The target is a bacterial cation transport regulator, or possibly one domain of it. Its binding site is a mostly helical surface, where small and aliphatic side chains are bordered by charged ones, together with a nearby loop and the end of the chain. The binder is a nanobody, numbered here sequentially along its chain. All structures and binding effects described below are computed, and none is measured.

Target sequence: MPYKTIKDLPEGVQHVLPHHAQEIYRAAYNNAHSQYFKKDTRRDPEDSLEEICHRVAWGAVKVVYRKNAQGKWVEK

Starting nanobody sequence: QVQLQESGGGLVQAGDSLRLSCAASGRTSGIYLMGWFRQAPGKEREFVAASLSETFYGDSVKGRFTISRNNAKNTVYLQMNSLKPEDTAVYYCVALALVYDPDSGGFEPYVYWGQGTQVTVSS

Backbone model:
């Protein structure tokens, strides 16, 4: 299910990430959702698709941001 | 798996423009992000720009640099306008790919980096 705005992101993501990182998360999630929506029917598409999309979204965030010693996400 | 080759770096004067290219080869079908980082001497690697379904820019280059992508060629470009001496750095291409890994039984994210291309902006 694509996230139309950052307000639609999971609350854990909204609480942890700065707004710019949330926009990256949303864009990466929605892209993966669109790309993999019609994947192989031999797997449960809802469970597998959501897991893939979250991993893609976090991967994109982690390329641009890192968690510092205070536990806050900052741009690299 | 994925190889990235940057090109287009060089020596220019302040105010000039340059266009960097990064071509991806190998197993490129799973790439979902391409982008650019840079590293000036004595500094940590800094985010410059990323291309997904949208484009994202670091604050120091917003308005001056533009990232674009040719999916048919698996190539990303960085158009750098109004260059300043502070933009002097090695510019690195980055790609994120989601690749099916039979050992894990699922898709795994991989990060790939290029070798870098030097951009020097003289005053």
């Amino acid at each position: 299910m694509p996230y139309k705005t950052i307000k639609d992101l999971p609350e854990g993501v909204q609480h942890v990430l700065p707004h710019h990182a949330q926009e990256i998360y949303r864009a990466a999630y929605n892209n993966a959702h669109s790309q993999y929506f019609k994947k192989d029917t031999r797997r449960d598409p809802e469970d597998s698709l959501e897991e893939i999309c979250h991993r893609v979204a976090w991967g994109a965030v982690k390329v641009v941001y890192r968690k510092n010693a205070q536990g806050k996400w900052v741009e690299k | 798996q994925v190889q990235l080759q940057e090109s287009g770096g060089g020596l220019v004067q302040a105010g000039d423009s340059l266009r960097l290219s990064c071509a991806a080869s190998g197993r490129t079908s799973g790439i979902y992000l391409m982008g650019w980082f840079r590293q000036a001497p004595g500094k940590e690697r800094e985010f410059v720009a990323a291309s997904l379904s949208e484009t994202f820019y670091g604050d120091s280059v917003k308005g001056r640099f533009t990232i674009s992508r040719n999916n048919a060629k698996n190539t990303v470009y960085l158009q750098m306008n109004s260059l300043k001496p502070e933009d002097t750095a090695v510019y690195y291409c980055v790609a994120l790919a989601l690749v099916y890994d039979p050992d894990s039984g699922g898709f795994e994210p991989y990060v790939y980096w290029g070798q870098g291309t030097q951009v020097t902006v003289s005053s």

In the starting model, Tyr32 and Leu33 of CDR1 rest on the target's Val56 and Ala60. In CDR2, Leu52 covers the target's Ala27 and Ala28, Phe56 lies against its Glu23 and Ile24, and Glu54 pairs with its Arg26. CDR3 places Leu96 and Leu98 on the helical face, while framework residues Phe37 and Phe47 reach the target's Val63, Val64 and C-terminus. Every edit is to the nanobody, and each trial is made from, and compared with, the best design so far.

Trial 1 combines L96M and P109D, and predicted binding is much weaker. Leu96 originally packs against the target's Ala60 and Val63, while Pro109 only grazes its Arg55. The variant cannot be placed reliably on the target, so its new contacts are unknown. A flexible methionine may fit less snugly, or replacing proline with a charged residue may unsettle CDR3. Neither edit is kept.

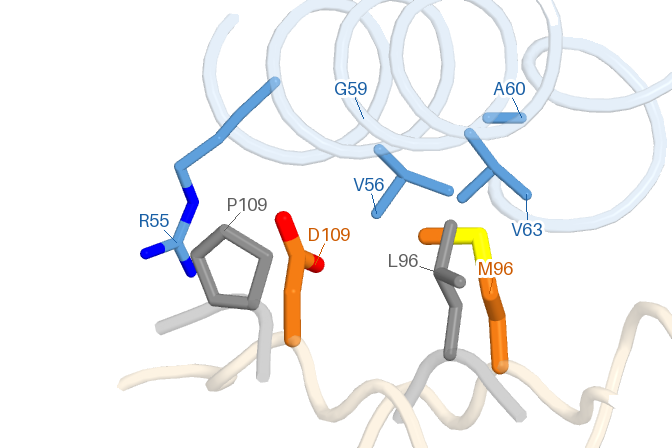
L96M and P109D near the target's Arg55, Val56, Gly59, Ala60 and Val63, with old side chains in gray, new ones in orange and target residues in blue. Here and below, any dashes link polar atoms that lie close in one sampled model; a bond that most other predictions lack is treated as absent in the text.

Trial 2, G105S, is expected to leave affinity about the same. Gly105 brushes the target's Arg43, and Ser105 forms a hydrogen bond to it through the nanobody backbone. Elsewhere, Phe56 picks up the target's His20. These additions bring no clear benefit, perhaps because an exposed hydrogen bond merely replaces one with water, and glycine stays.

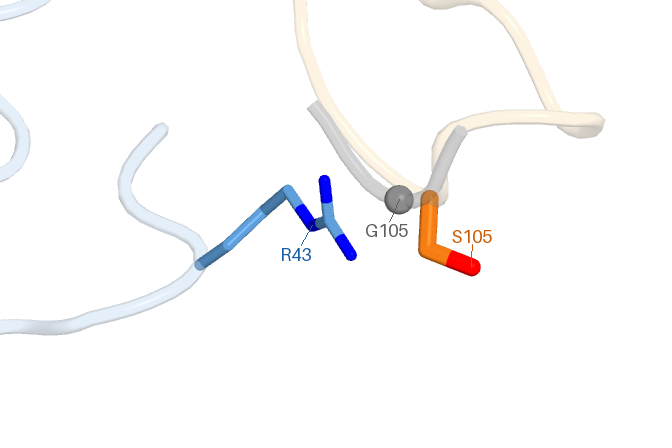
G105S beside the target's Arg43.

In trial 3, L33R and L96V together are predicted to impair binding severely. Both leucines touch the target's Ala60, and Leu96 also touches Val63. No dependable pose emerges, but arginine would bring a charge onto this nonpolar patch, and the shorter valine might leave a gap. Either could account for the loss, and both leucines remain.

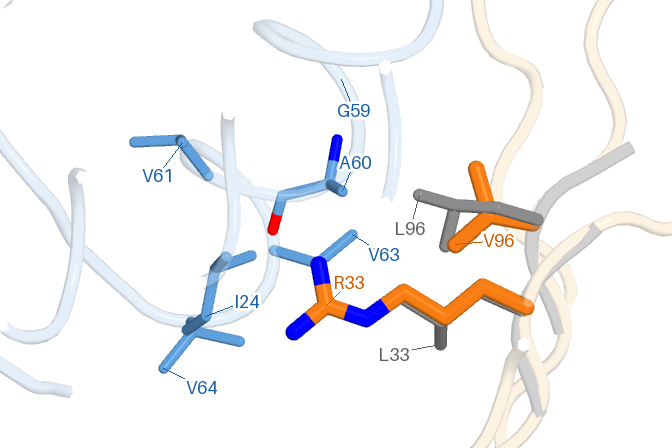
L33R and L96V, laid onto the earlier design's pose, near the target's Ile24, Ala60, Val63 and Val64.

Trial 4 pairs S53G with F56L, which is expected to reduce affinity. Ser53 has only a glancing contact with the target's Ala27, whereas Phe56 packs on its Glu23 and Ile24. The variant's position is uncertain. Leucine may cover less surface than the ring, and glycine may loosen CDR2, so the pair is dropped with the cause unresolved.

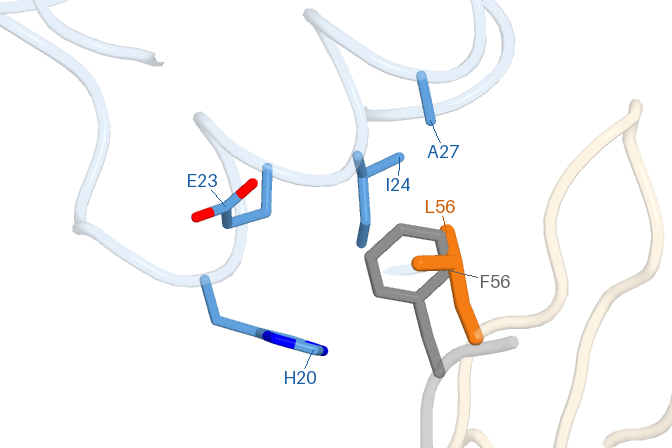
F56L near the target's His20, Glu23, Ile24 and Ala27.

Trial 5 introduces Y32W and S53Y, and predicted binding is weaker. Both edits add bulk, one where Tyr32 meets the target's Val56 and the other where Ser53 approaches its Ala27. Crowding against the helices is plausible, although the model is too uncertain to show it. The starting design remains the best so far.

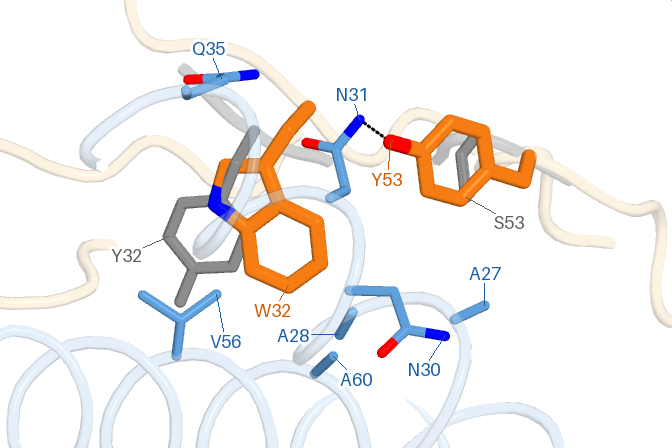
Y32W and S53Y near the target's Ala27, Asn31, Gln35 and Val56.

The single edit of trial 6, E54L, is expected to hurt. Glu54 forms a salt bridge with the target's Arg26, and Leu54 hardly reaches that residue. Leucine apparently gives up the charge pairing without finding a nonpolar surface in exchange. Glutamate is retained.

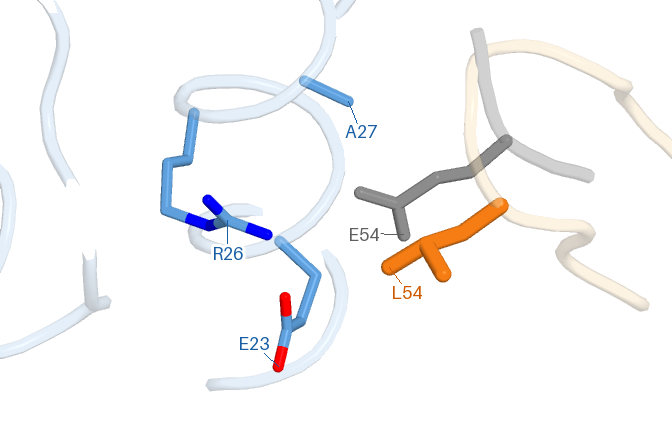
E54L near the target's Glu23, Arg26 and Ala27.

Trial 7, S53L with L98I, is predicted to impair binding. Ser53 lies just off the target's Ala27, and Leu98 nestles against its Tyr36, Ile52 and Val56. Isoleucine is as large as leucine but branches closer to the backbone, which may suit this spot poorly. Leucine at 53 may also be too bulky. With no trustworthy pose, these remain guesses, and both edits are discarded.

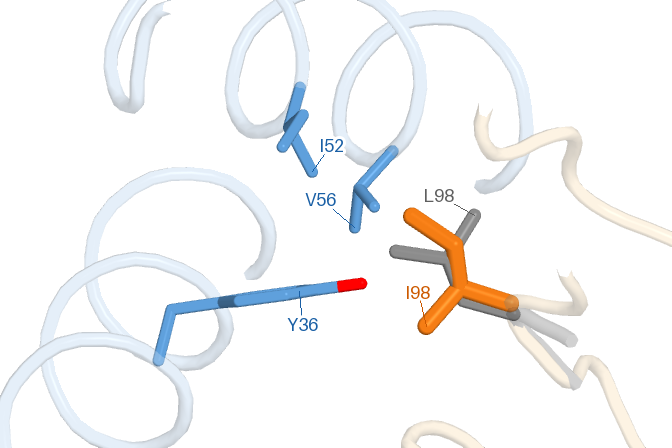
L98I near the target's Tyr36, Ile52 and Val56.

Trial 8 makes L52W and E108D, and the pair is expected to reduce affinity sharply. Leu52 sits on the target's Ala27 and Ala28, and Glu108 forms a salt bridge with its Arg55. The variant's contacts cannot be assigned with confidence. Tryptophan could be too large for the space over the alanines, while aspartate keeps the charge but shortens its reach. Neither goes forward.

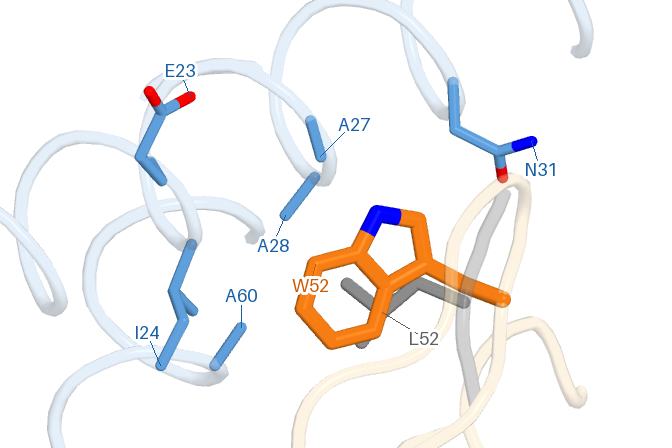
L52W near the target's Ile24, Ala27, Ala28 and Asn31.

With L33M and P109L in trial 9, predicted binding is stronger. Leu33 packs on the target's Ala60, and the longer Met33 extends to Val63 as well. Leu109 settles on the target's Gly59, where Pro109 only skimmed Arg55. Glycine has no side chain, so it leaves a hollow on a helix that a leucine can fill. Tyr32 also gains a hydrogen bond to the backbone of the target's Val56, and Tyr100 meets its Arg43, though Leu98 loses Ile52. Fuller nonpolar packing probably explains the gain, which cannot be divided between the edits. Both enter the best design so far.

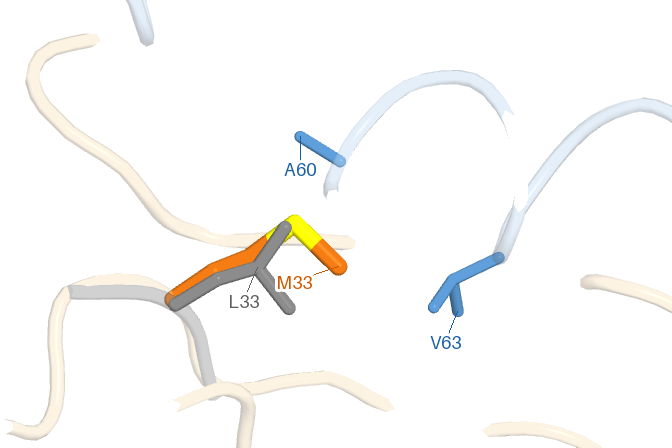
L33M beside the target's Ala60 and Val63.

Trial 10 applies M33L and L98I to this new design, and they are expected to hurt badly. The first undoes the methionine that spans the target's Ala60 and Val63, and the second reshapes the side chain on its Tyr36 and Val56. The pose is again unreliable. L98I has now appeared in two weaker variants, which makes it suspect, but it has a companion edit each time. Met33 and Leu98 stay.

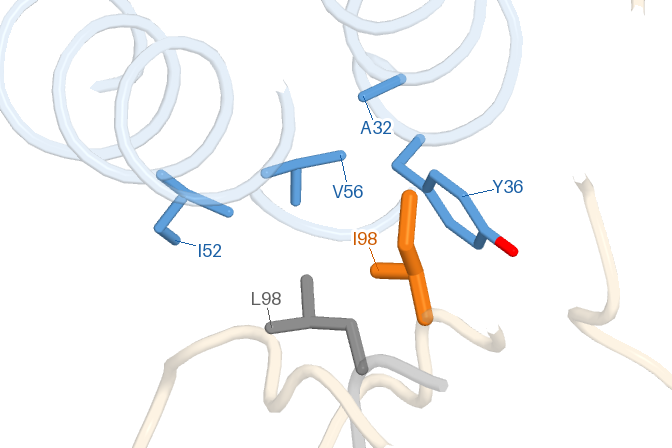
L98I near the target's Ala32, Tyr36, Ile52 and Val56.

Trial 11 combines S53T and G106R and is expected to enhance affinity. Ser53 scarcely touches the target's Ala27, whereas Thr53, with one more methyl group, packs against its Asn31. Gly106 only passes by the target's Asp47, but Arg106 packs against it and forms a salt bridge, and the backbone of Phe107 gains a hydrogen bond to the same residue. Arginine seems suited to this acidic loop, despite coming near the target's positive Arg55. Either edit may supply the benefit, and both are carried forward.

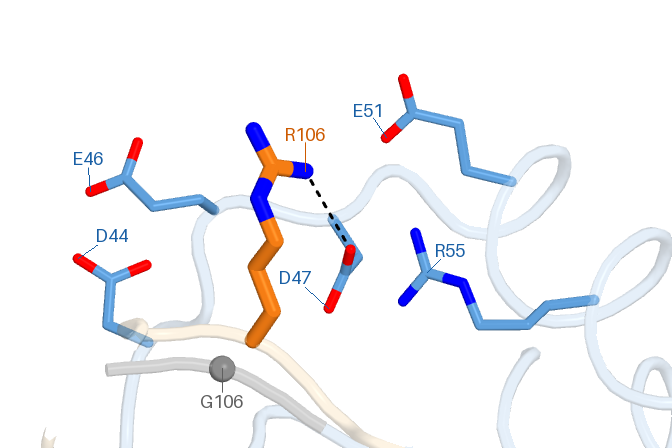
G106R near the target's Asp44, Glu46, Asp47, Glu51 and Arg55.

In trial 12, F56I alone makes predicted binding much weaker. Phe56 by now spreads over the target's His20, Glu23, Ile24 and Ala27, while Ile56 holds only His20 and Ile24. Leu52 gains the target's Ala27, but Val111 loses its Val63. Hydrophobicity alone seems insufficient, and the broad, flat ring is probably what covers this stretch of helix. That reading also fits the earlier variant containing F56L. Phenylalanine is kept.

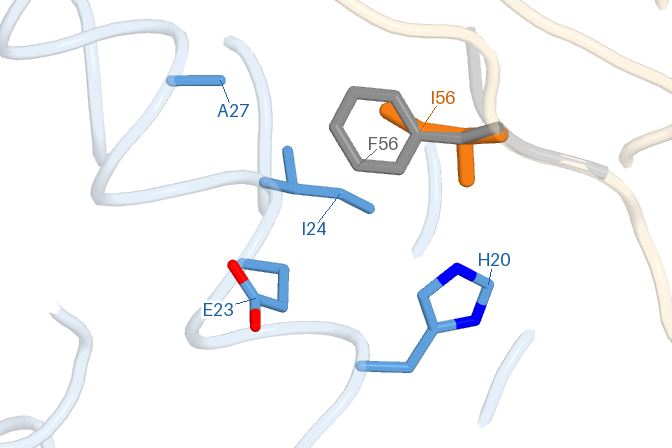
F56I against the target's His20, Glu23, Ile24 and Ala27.

Trial 13, L98M with F107M, is expected to make little difference. Met98 keeps the target's Val56 and trades its Tyr36 for Arg55. Met107 loses the ring's contact with the target's Pro45, but still packs on Tyr36 and Ile52 and preserves the backbone hydrogen bonds to Asp47 and Arg55. Flexible nonpolar side chains appear to be adequate substitutes here, but they offer no advantage and are not adopted.

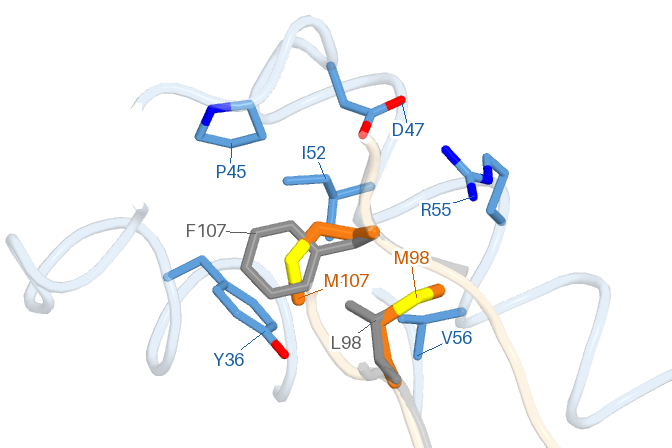
L98M and F107M near the target's Tyr36, Pro45, Ile52, Arg55 and Val56.

Trial 14 makes one edit, Y32Q, which is predicted to improve binding. Tyr32 packs on the target's Val56 and hydrogen-bonds to its backbone. Gln32 keeps the packing and bonds to the target's Gln35 instead. The backbone of Ser29 also gains a hydrogen bond to Gln35, while Leu52 packs on the target's Ala27 and Leu96 on its Gly59. The slimmer amide may let the nanobody settle closer, a view consistent with the weaker variant containing Y32W. Gln32 joins the best design so far.

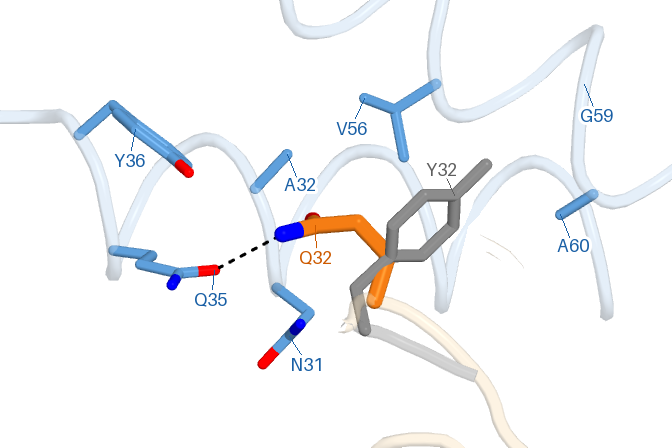
Y32Q near the target's Asn31, Gln35, Tyr36 and Val56.

After T53D in trial 15, predicted binding is essentially unchanged. Asp53 keeps only a slight touch on the target's Asn31, where Thr53 packs, and the salt bridge from Arg106 to the target's Asp47 also disappears. The contacts do not explain why these losses cost so little, and they caution against treating either interaction as essential. Threonine stays.

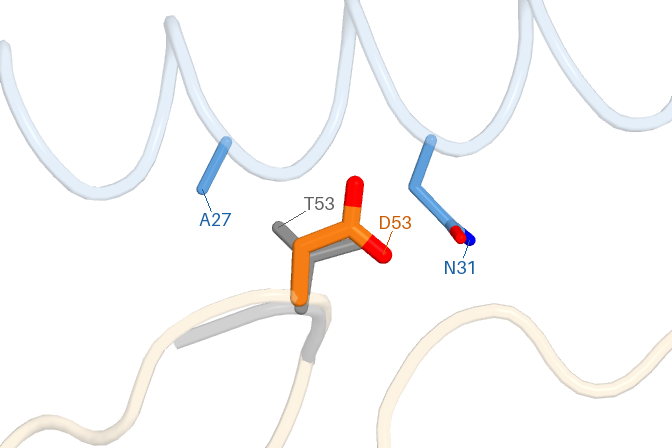
T53D near the target's Ala27 and Asn31.

Trial 16, Y110F, is expected neither to help nor to hurt. Neither ring makes a lasting contact with the target, so removing the hydroxyl probably changes little at the interface. Arg106 gains packing on the target's Glu46 without a clear benefit, and the edit is left out.

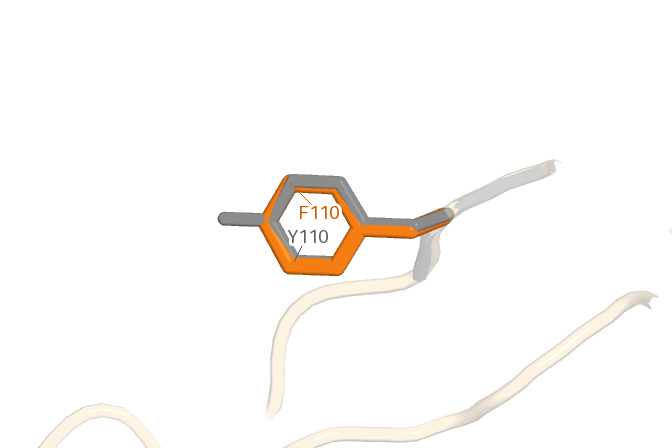
Y110F, with no target residue close enough to be drawn.

Trial 17 pairs G58A with Y110F, and expected affinity is about the same. Ala58, like glycine, only brushes the target's Glu75, and residue 110 again has no steady partner. The nanobody's Asp59 is no longer close to Glu75, but easing this like-charge encounter brings no evident gain. Neither edit is retained.

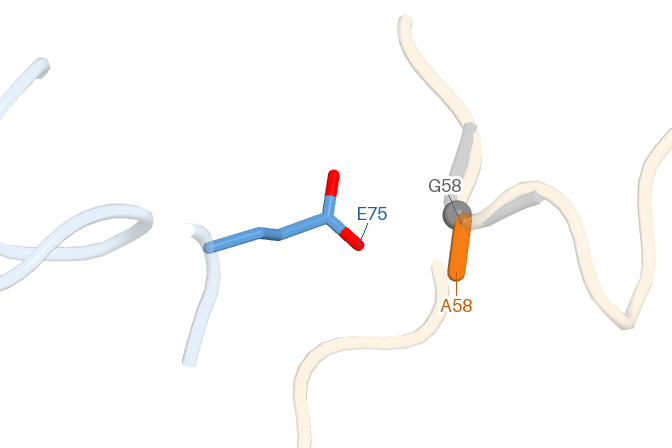
G58A beside the target's Glu75.

In trial 18, S29T and G58N leave predicted binding much as it is. Thr29 keeps serine's hydrogen bond to the target's Gln35, as one would expect of a bond made through the backbone. Asn58 turns glycine's faint contact with the target's Glu75 into a hydrogen bond, and Asp59 again sits clear of that residue. Water may compete too well at this edge for either change to matter. The best design so far stands.

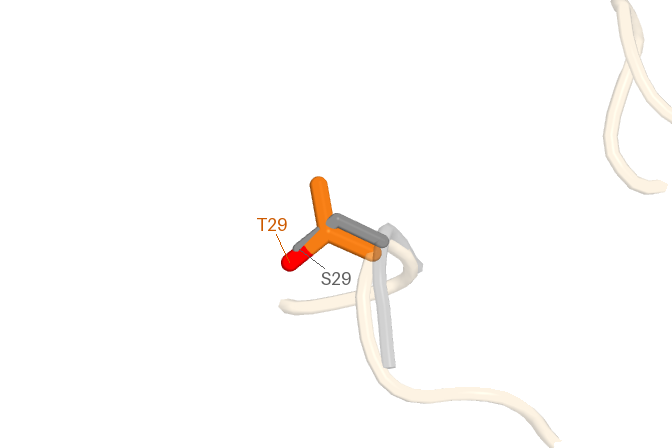
S29T, with no target residue close enough to be drawn.

Trial 19 combines V94I and F107Y, with no appreciable effect expected on affinity. Val94 packs on the target's Val63, which Ile94 only grazes. Tyr107 keeps the packing on the target's Tyr36 and the backbone bond to Arg55, adds packing on Pro45 and Ile52, and hydrogen-bonds to the backbone of Arg43. Gains and losses may cancel, or both may be minor, and the edits are set aside.

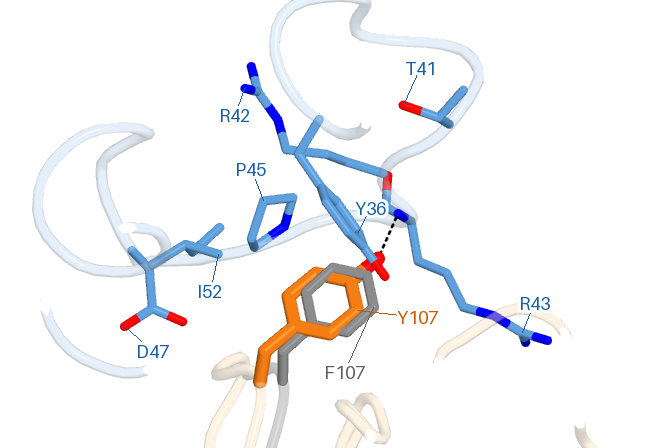
F107Y near the target's Tyr36, Arg43, Pro45 and Ile52.

The overall best is the design from trial 14, which carries Y32Q, L33M, S53T, G106R and P109L. Its modelled interface is confident, and its predicted binding is much stronger than that of the starting nanobody.

Final nanobody sequence: QVQLQESGGGLVQAGDSLRLSCAASGRTSGIQMMGWFRQAPGKEREFVAASLTETFYGDSVKGRFTISRNNAKNTVYLQMNSLKPEDTAVYYCVALALVYDPDSGRFELYVYWGQGTQVTVSS

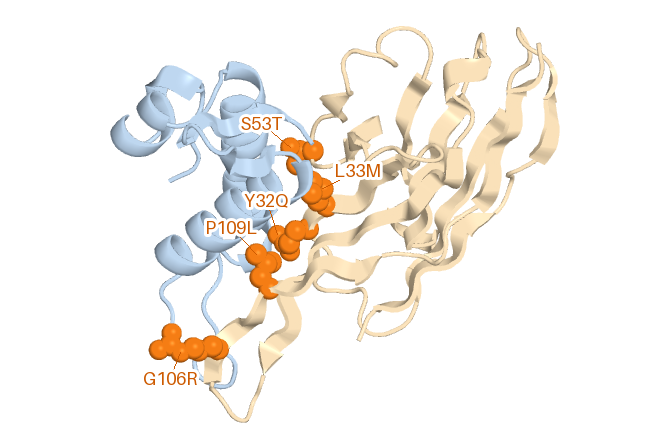
The whole final complex, with the target in pale blue, the nanobody in pale orange and the side chains that differ from the start as orange spheres.

The predictions favor a binder that covers the target's helical patch of Val56, Gly59, Ala60 and Val63 with well-fitted nonpolar side chains. Here these are Met33, Val94, Leu96, Leu98 and Leu109, the last finishing against the target's Arg55 and Val56, with framework residues Phe37 and Phe47 extending the cover toward the C-terminus. On the neighboring helix, the clearest preferences are an aromatic ring at nanobody position 56, across the target's His20, Glu23, Ile24 and Ala27, and an acid at 54 facing its Arg26. Glutamine at 32, bonded to the target's Gln35, is favored over tyrosine. Thr53 and Arg106 are favored as a pair, although aspartate serves about as well at 53.

The predictions argue most directly against replacing the ring at 56 with isoleucine or the acid at 54 with leucine. With less certainty, since the edits come in pairs, they discourage large side chains at 32, 52 and 53, charges at 33 and 109, and changes to Leu96 or early branching at 98. Nanobody positions 29, 58, 105, 107 and 110 appear tolerant of the substitutions tried, and extra hydrogen bonds around the rim bring little predicted gain.